A tyrosine on a late helix of the target offers a binder both a ring to lean on and a hydroxyl to hydrogen-bond with. It lies beside a nonpolar patch edged with charged residues. The target is a coil containing protein from Pontosvirinae, possibly just one domain of it, and the binder is an 81-residue helical minibinder.

Target sequence: MVKLLMVALAERYRFASAKGDLTLEDLFQLPMTQLNDVAIRLHEQAEVSTVSFIEPASKKGSLAATKLQIVKEVIAYRQEKRDIKATAVKRKQERSKLDELIAQKEDESLSNLSVEELIALRDKV

Starting binder: SDEYEELKREIEEVKEEIARALASPDSSAEEIRELIERLFGLLKLLEAEVKDEDEKEELDEGIREAVELLAAYAKWVRRNQ

Computed backbone of the complex, before any changes:
Amino acid sequence: MVKLLMVALAERYRFASAKGDLTLEDLFQLPMTQLNDVAIRLHEQAEVSTVSFIEPASKKGSLAATKLQIVKEVIAYRQEKRDIKATAVKRKQERSKLDELIAQKEDESLSNLSVEELIALRDKV
Amino acid sequence: SDEYEELKREIEEVKEEIARALASPDSSAEEIRELIERLFGLLKLLEAEVKDEDEKEELDEGIREAVELLAAYAKWVRRNQ
């Protein structure tokens, strides 16, 4: 991974898309569906190069395969970040739910006391 | 090794430089990009010096941090265009 990203930065790789030629950094801001389309196009280019009768599978096919791998790494990074975020939200929601249940049990404990017991508690503070 | 520790120090310095540059809207996008290129280059050299699993874990974390800085740079560029 580090070699691929280093080469993409140093060689100023461009990634063809419906929005034009994108830089490596643009891939991090592109909507995921459009990023997936970029990957599909590169996959097709890599496949066509391996069966070309005019241009042998060498520079062009190898470049398309390299760019595809870079885009895959960006997709994986972005998917991982989304999953970590979703897990954190879920944990926060579970904590909030438990806090509500604790509060309900405390209220239930108080509601089980007689009026005299509640007055006694209030007066002892 | 001495070489591994030297590279780690240089990586930390470059990371701090990138973080400072990203904190300012007046920074040059090209200069930040060049710093990020240098960061990945240093990580590539560090990879060659890894000898055990502890150093491998440090490298992997460094790579994750570098990708985070690249993503932050992309966001910074969008805000400051």

All structures and outcomes here are computed rather than measured, with each edit's effect inferred from a predicted interface. Each step edits the incumbent, the best binder so far, whose helices 2 and 3 face the target.

## Step 1: R33K+F40Y

Problem: On helix 2, binder R33 hydrogen-bonds to target L9's backbone and pairs with target E25, while binder F40 rests on target V2, L5, M6 and L9. What does R33K+F40Y do?

Solution: Predicted binding is much weaker. K33 loses both polar links, and Y40 keeps only target M6. Lysine has less reach than arginine and a hydroxyl may suit this oily patch poorly, so either edit could be responsible.

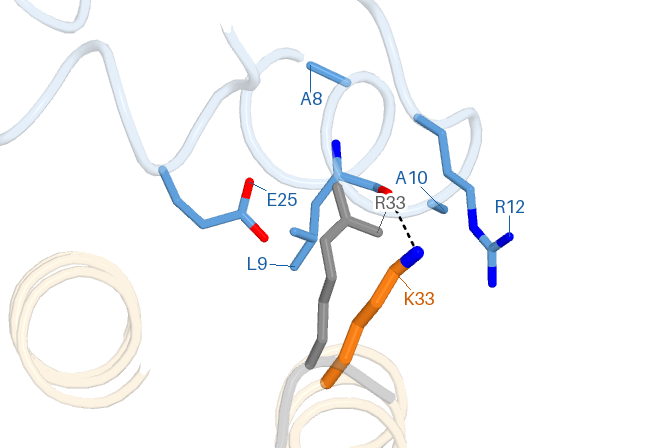
R33K near target L9, R12 and E25, with the old side chain gray, the new one orange and target residues blue. The close-ups each come from a single predicted structure, whose polar contacts are dashed; the text goes by what most predictions agree on, which may be fewer bonds.

## Step 2: E68D

Problem: Binder E68, on helix 3, touches and hydrogen-bonds to target Y77 and forms a salt bridge with target K81. How does the shorter acid of E68D fare?

Solution: Predicted binding is stronger, and E68D joins the incumbent. D68 keeps the hydrogen bond and salt bridge, perhaps holding them with less flexibility.

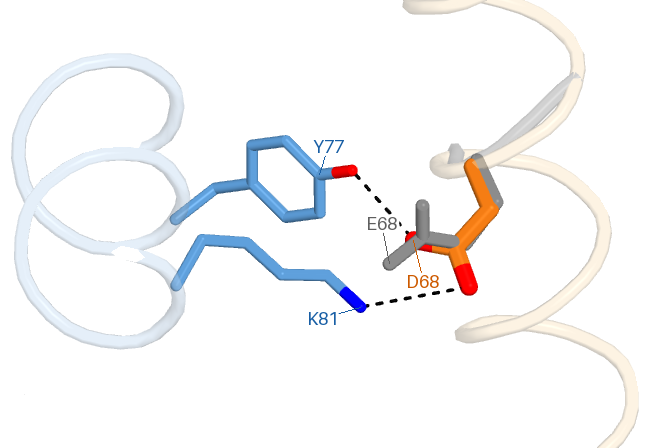
E68D beside target Y77 and K81.

## Step 3: A74H+R78Y

Problem: On helix 3, binder A74 sits against target E25, and binder R78 hydrogen-bonds to target Q29. What follows from A74H+R78Y?

Solution: The pair gives much weaker predicted binding, and no reliable complex emerges. Crowding at position 74 is plausible but unconfirmed.

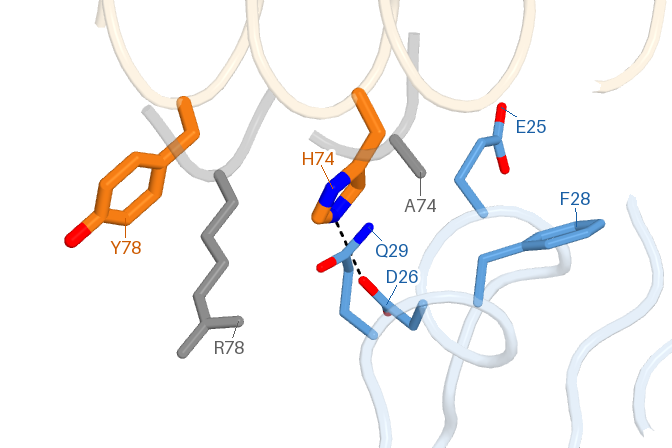
A74H+R78Y near target E25, D26, F28 and Q29.

## Step 4: F40R+R64E

Problem: Binder F40 covers the nonpolar face of the target's first helix, and binder R64, on helix 3, pairs with target E80. What about F40R+R64E?

Solution: Binding is predicted to be far weaker, and the binder's placement becomes uncertain. A charge among nonpolar residues and an acid facing an acid could both hurt.

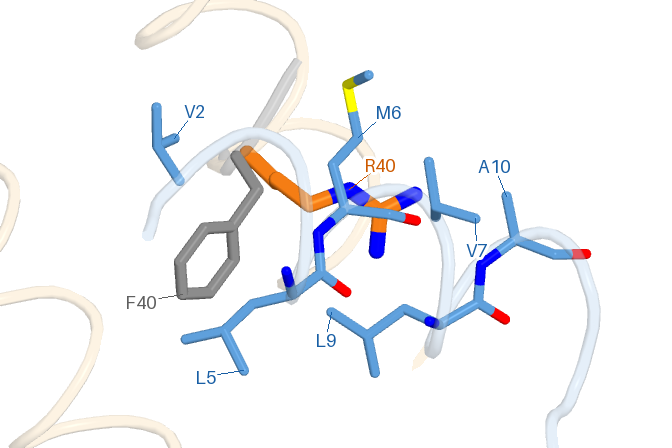
F40R, laid onto the earlier design's pose, near target V2, L5, M6 and L9.

## Step 5: I63V+R78E

Problem: Binder I63, on helix 3, touches target V2, while binder R78 bonds to target Q29. Does I63V+R78E matter?

Solution: Predicted binding is about the same, so the incumbent stays. V63 still reaches target V2, and E78 only grazes target Q29, suggesting that hydrogen bond is dispensable.

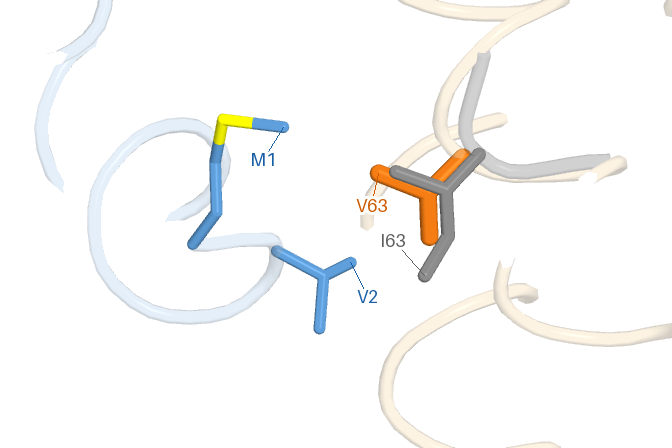
I63V beside target M1 and V2.

## Step 6: F40V+A71V

Problem: Binder F40 spans target V2, L5, M6 and L9, and binder A71, on helix 3, nestles against target F28 and Y77. How does F40V+A71V do?

Solution: Much weaker binding is predicted. V40 keeps only target L5 and M6, and V71 only target F28. Valine may be too small at one position and too bulky at the other.

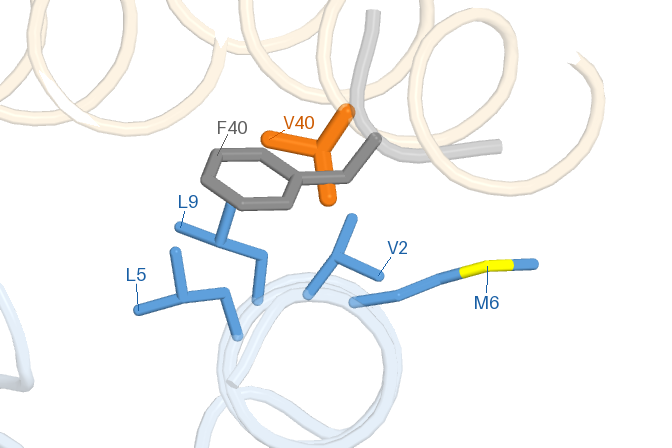
F40V near target V2, L5, M6 and L9.

## Step 7: E47D+Y73V

Problem: Binder E47, on helix 2, skims target V2, and binder Y73, on helix 3, lies against target E25. What comes of E47D+Y73V?

Solution: Predicted binding is far weaker, with no dependable docking. Losing the ring is the likelier cause, since binder E47 contributes little contact.

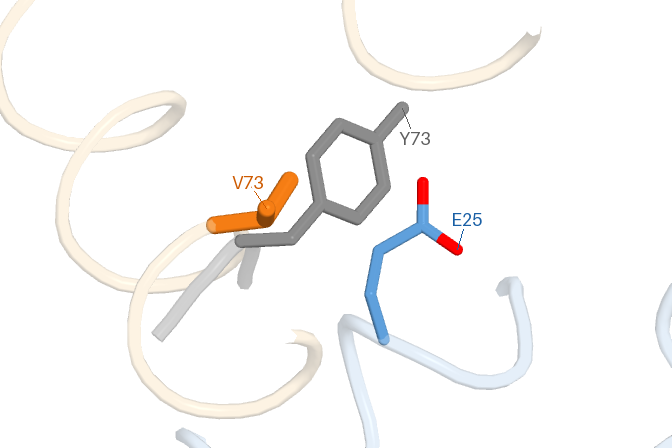
Y73V beside target E25.

## Step 8: F40A+A74Y

Problem: F40A+A74Y removes the binder's ring from the V2 to L9 stretch of the target and adds one where alanine meets target E25. What is the net effect?

Solution: The trade leaves predicted binding much weaker. Y74 reaches target L24, E25 and F28, but A40 holds only target M6, and binder R33 loses its salt bridge. The new ring may intrude, or simply fail to compensate.

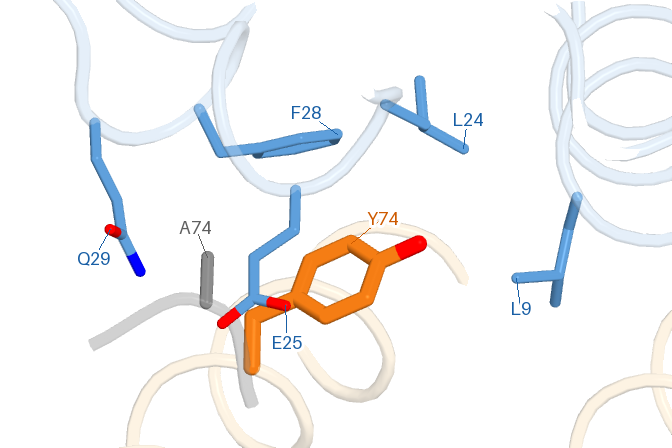
A74Y near target L24, E25, F28 and Q29.

## Step 9: E47V+I63N

Problem: Binder I63 contacts target V2, which binder E47 just brushes. What does E47V+I63N change?

Solution: Predicted binding is essentially level, and neither edit is kept. V47 has no consistent partner, while N63 still meets target V2. This edge seems tolerant.

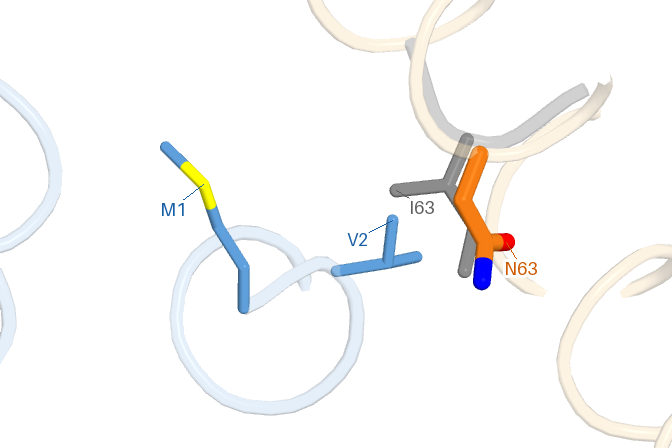
I63N beside target M1 and V2.

## Step 10: D68L

Problem: Binder D68 links target Y77 and K81. How does the similarly shaped but nonpolar leucine of D68L perform?

Solution: Predicted binding becomes much weaker, and the complex is poorly defined. Leucine can form neither the hydrogen bond nor the salt bridge, so the acid's chemistry appears to matter.

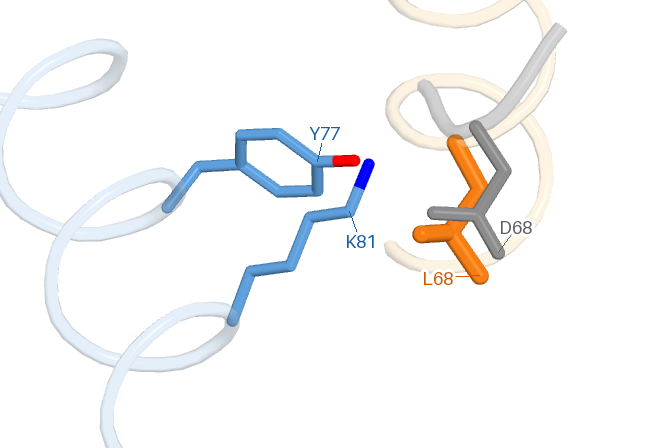
D68L near target Y77 and K81.

## Step 11: D68E+A74K

Problem: Binder D68 bonds to target Y77 and K81, and binder A74 touches the acidic target E25. What happens with D68E+A74K?

Solution: The prediction is far weaker binding, without a trustworthy placement. The starting binder docks with E68, which points to A74K. Lysine may not fit, despite the opposite charge nearby.

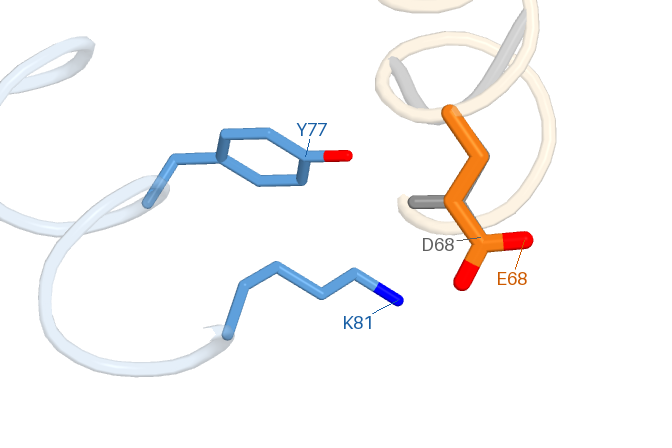
D68E, laid onto the earlier design's pose, near target Y77 and K81.

## Step 12: R33I+R64M

Problem: Binder R33 bonds to target L9's backbone and E25, and binder R64 pairs with target E80. How does R33I+R64M compare?

Solution: Predicted binding is much weaker. I33 touches target L9 and M64 touches target Y77, but these nonpolar contacts apparently cannot replace the polar ones.

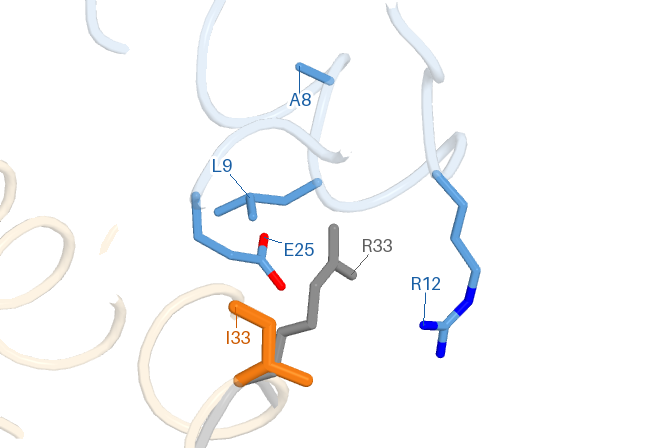
R33I near target L9, R12 and E25.

## Step 13: E47Q

Problem: Binder E47 lies at the fringe of target V2. What does removing its charge with E47Q do?

Solution: Predicted binding barely moves, and the incumbent stands. Q47 makes the same glancing contact, so the charge seems unimportant.

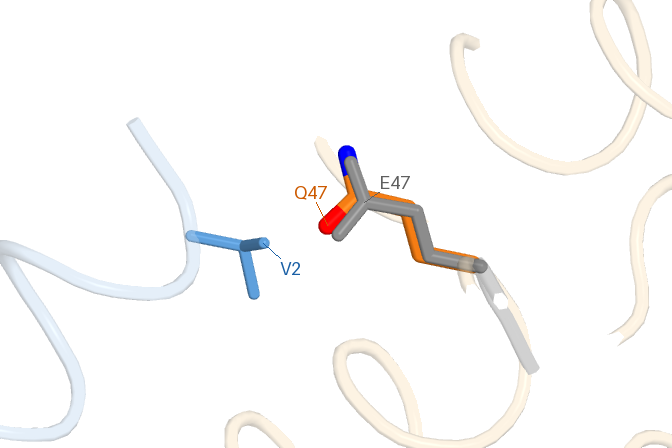
E47Q near target V2.

## Step 14: I63T+L70I

Problem: Binder I63 meets target V2, and binder L70, on helix 3, rests on target L24 and F28. What does I63T+L70I yield?

Solution: It yields far weaker predicted binding. T63 keeps target V2, while I70 keeps target F28 but loses L24. Position 63 has tolerated other edits, so suspicion falls on isoleucine's shape at 70. The lost contact alone is a poor explanation, since step 9 loses it harmlessly.

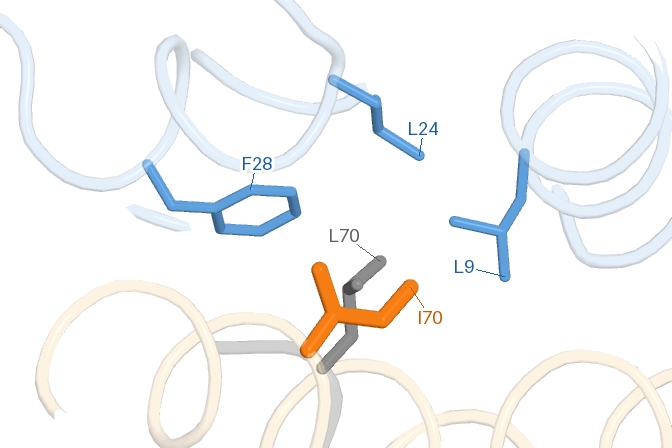
L70I near target L9, L24 and F28.

## Step 15: K8M

Problem: Binder K8, on helix 1, has no lasting contact with the target. What is the effect of K8M?

Solution: Predicted binding is practically unchanged, and the edit is dropped. M8 likewise stays clear of the interface.

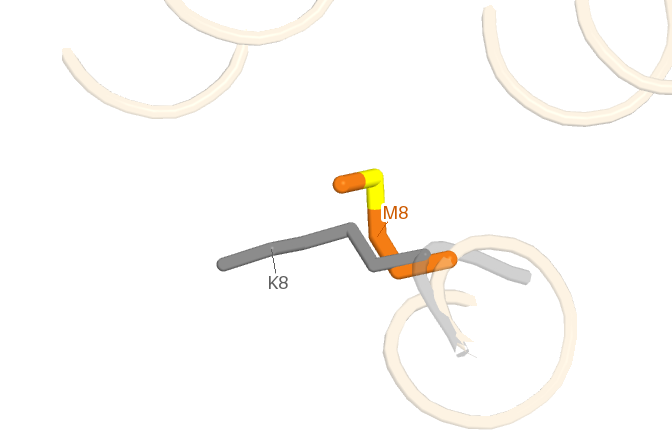
K8M, with no target residue close enough to draw.

## Step 16: R33L+R78Y

Problem: Binder R33 engages target L9 and E25, and binder R78 engages target Q29. How does R33L+R78Y turn out?

Solution: Binding is predicted to be much weaker. L33 only grazes its former partners, and Y78 finds none. Since step 5 replaces R78 without harm, R33L is the likelier cause, though tyrosine may contribute.

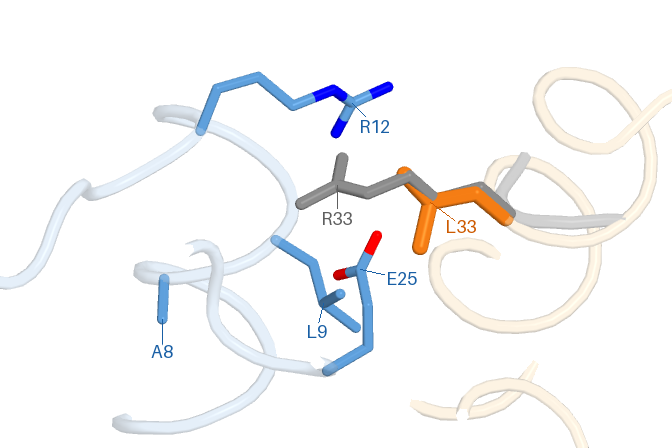
R33L near target L9, R12 and E25.

## Step 17: Y73F+V77K

Problem: Binder Y73 lies on target E25, while binder V77, a turn further along helix 3, makes no regular contact. What does Y73F+V77K bring?

Solution: It brings stronger predicted binding, and both edits enter the incumbent. F73 stays on target E25, and K77 forms salt bridges with target E25 and D26, although binder R33 loses target L9. The charge pairing is a plausible reason, but neither edit is tested alone.

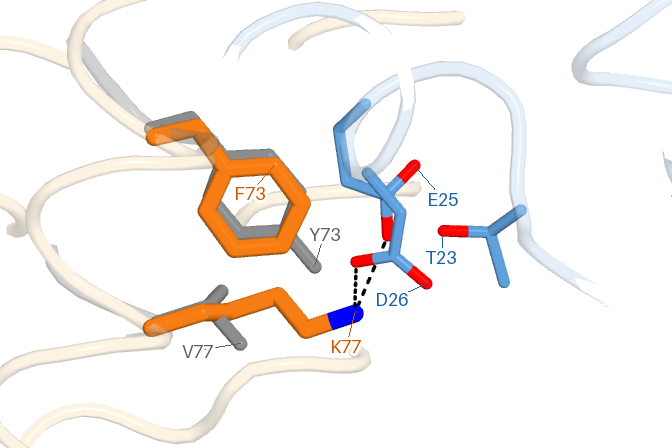
Y73F+V77K near target T23, E25 and D26.

## Step 18: R64D+A71Y

Problem: Binder R64 now has no stable target partner, and binder A71 sits against target F28 and Y77. What results from R64D+A71Y?

Solution: Predicted binding is far weaker. D64 hydrogen-bonds to target Y77, and Y71 to target F28's backbone and Q29, but binder D68 loses its salt bridge with target K81. The large ring may shift helix 3, or the added acid may disturb D68.

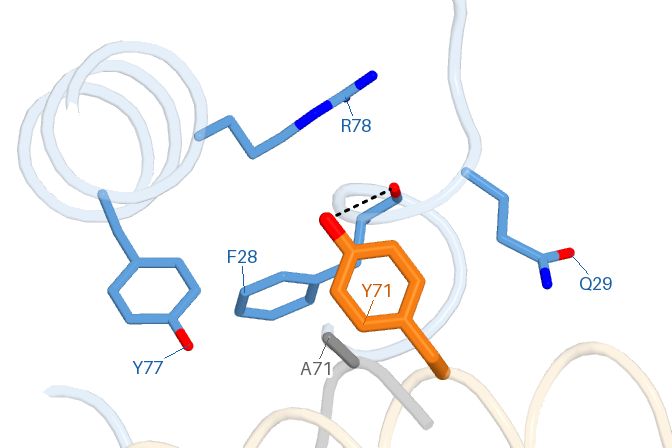
A71Y near target F28, Q29 and Y77.

## Step 19: E37F+A74G

Problem: Binder E37, on helix 2, touches target L9 and A10, and binder A74 touches target E25. What does E37F+A74G do?

Solution: Predicted binding is stronger, and both edits are kept. F37 covers target M6, L9 and A10, while G74 only skims target E25 and Q29. Binder A71's backbone now hydrogen-bonds to target Q29, and binder K77 to target T23. Binder R33 regains target L9's backbone but loses target E25. A ring probably suits this nonpolar surface better than an acid, and glycine may let helix 3 approach more closely, but the credit cannot be divided.

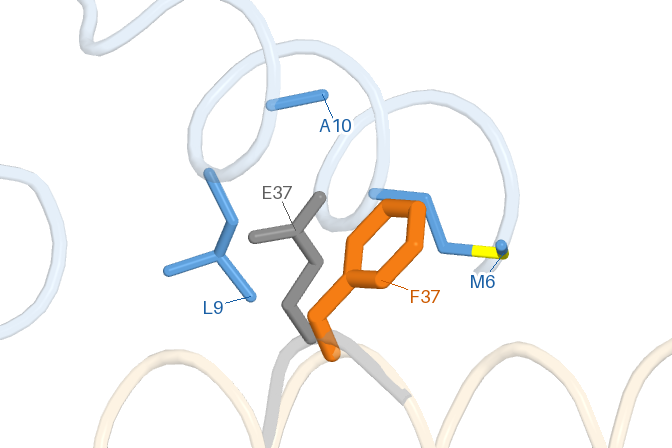
E37F against target M6, L9 and A10.

## What this target wants

The best design carries E37F+E68D+Y73F+A74G+V77K. Its predicted binding is far stronger than the starting binder's, and its interface is confidently modelled.

Final binder: SDEYEELKREIEEVKEEIARALASPDSSAEEIRELIFRLFGLLKLLEAEVKDEDEKEELDEGIREAVDLLAAFGKWKRRNQ

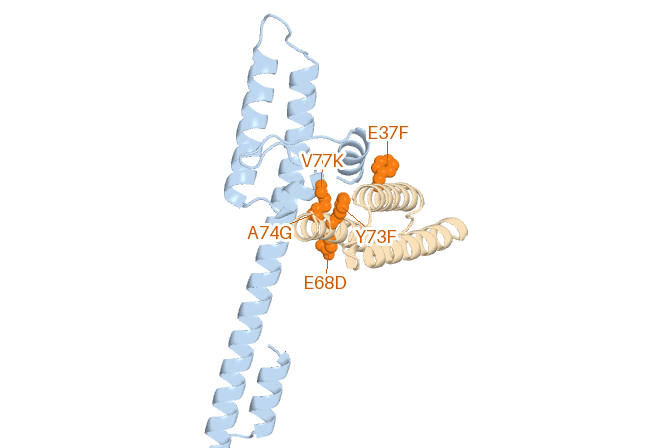
The final complex, with the target pale blue, the binder pale orange and the side chains that differ from the start as orange spheres.

On binder helix 2, the predictions favor phenylalanines at 37 and 40 over target V2, L5, M6, L9 and A10, with arginine at 33 reaching target L9's backbone. On helix 3, they favor leucine at 70 against target L24 and F28, a ring at 73, and very small residues at 71 and 74. At the polar rim, they favor aspartate at 68 for target Y77 and K81, and lysine at 77 for target E25 and D26. Binder positions 8, 47 and 63 look forgiving.

The predictions argue against replacing binder R33 or F40, adding bulk at 71 or 74, or making 68 nonpolar. Only the last rests on a lone edit to the incumbent; the others are inferred from paired edits.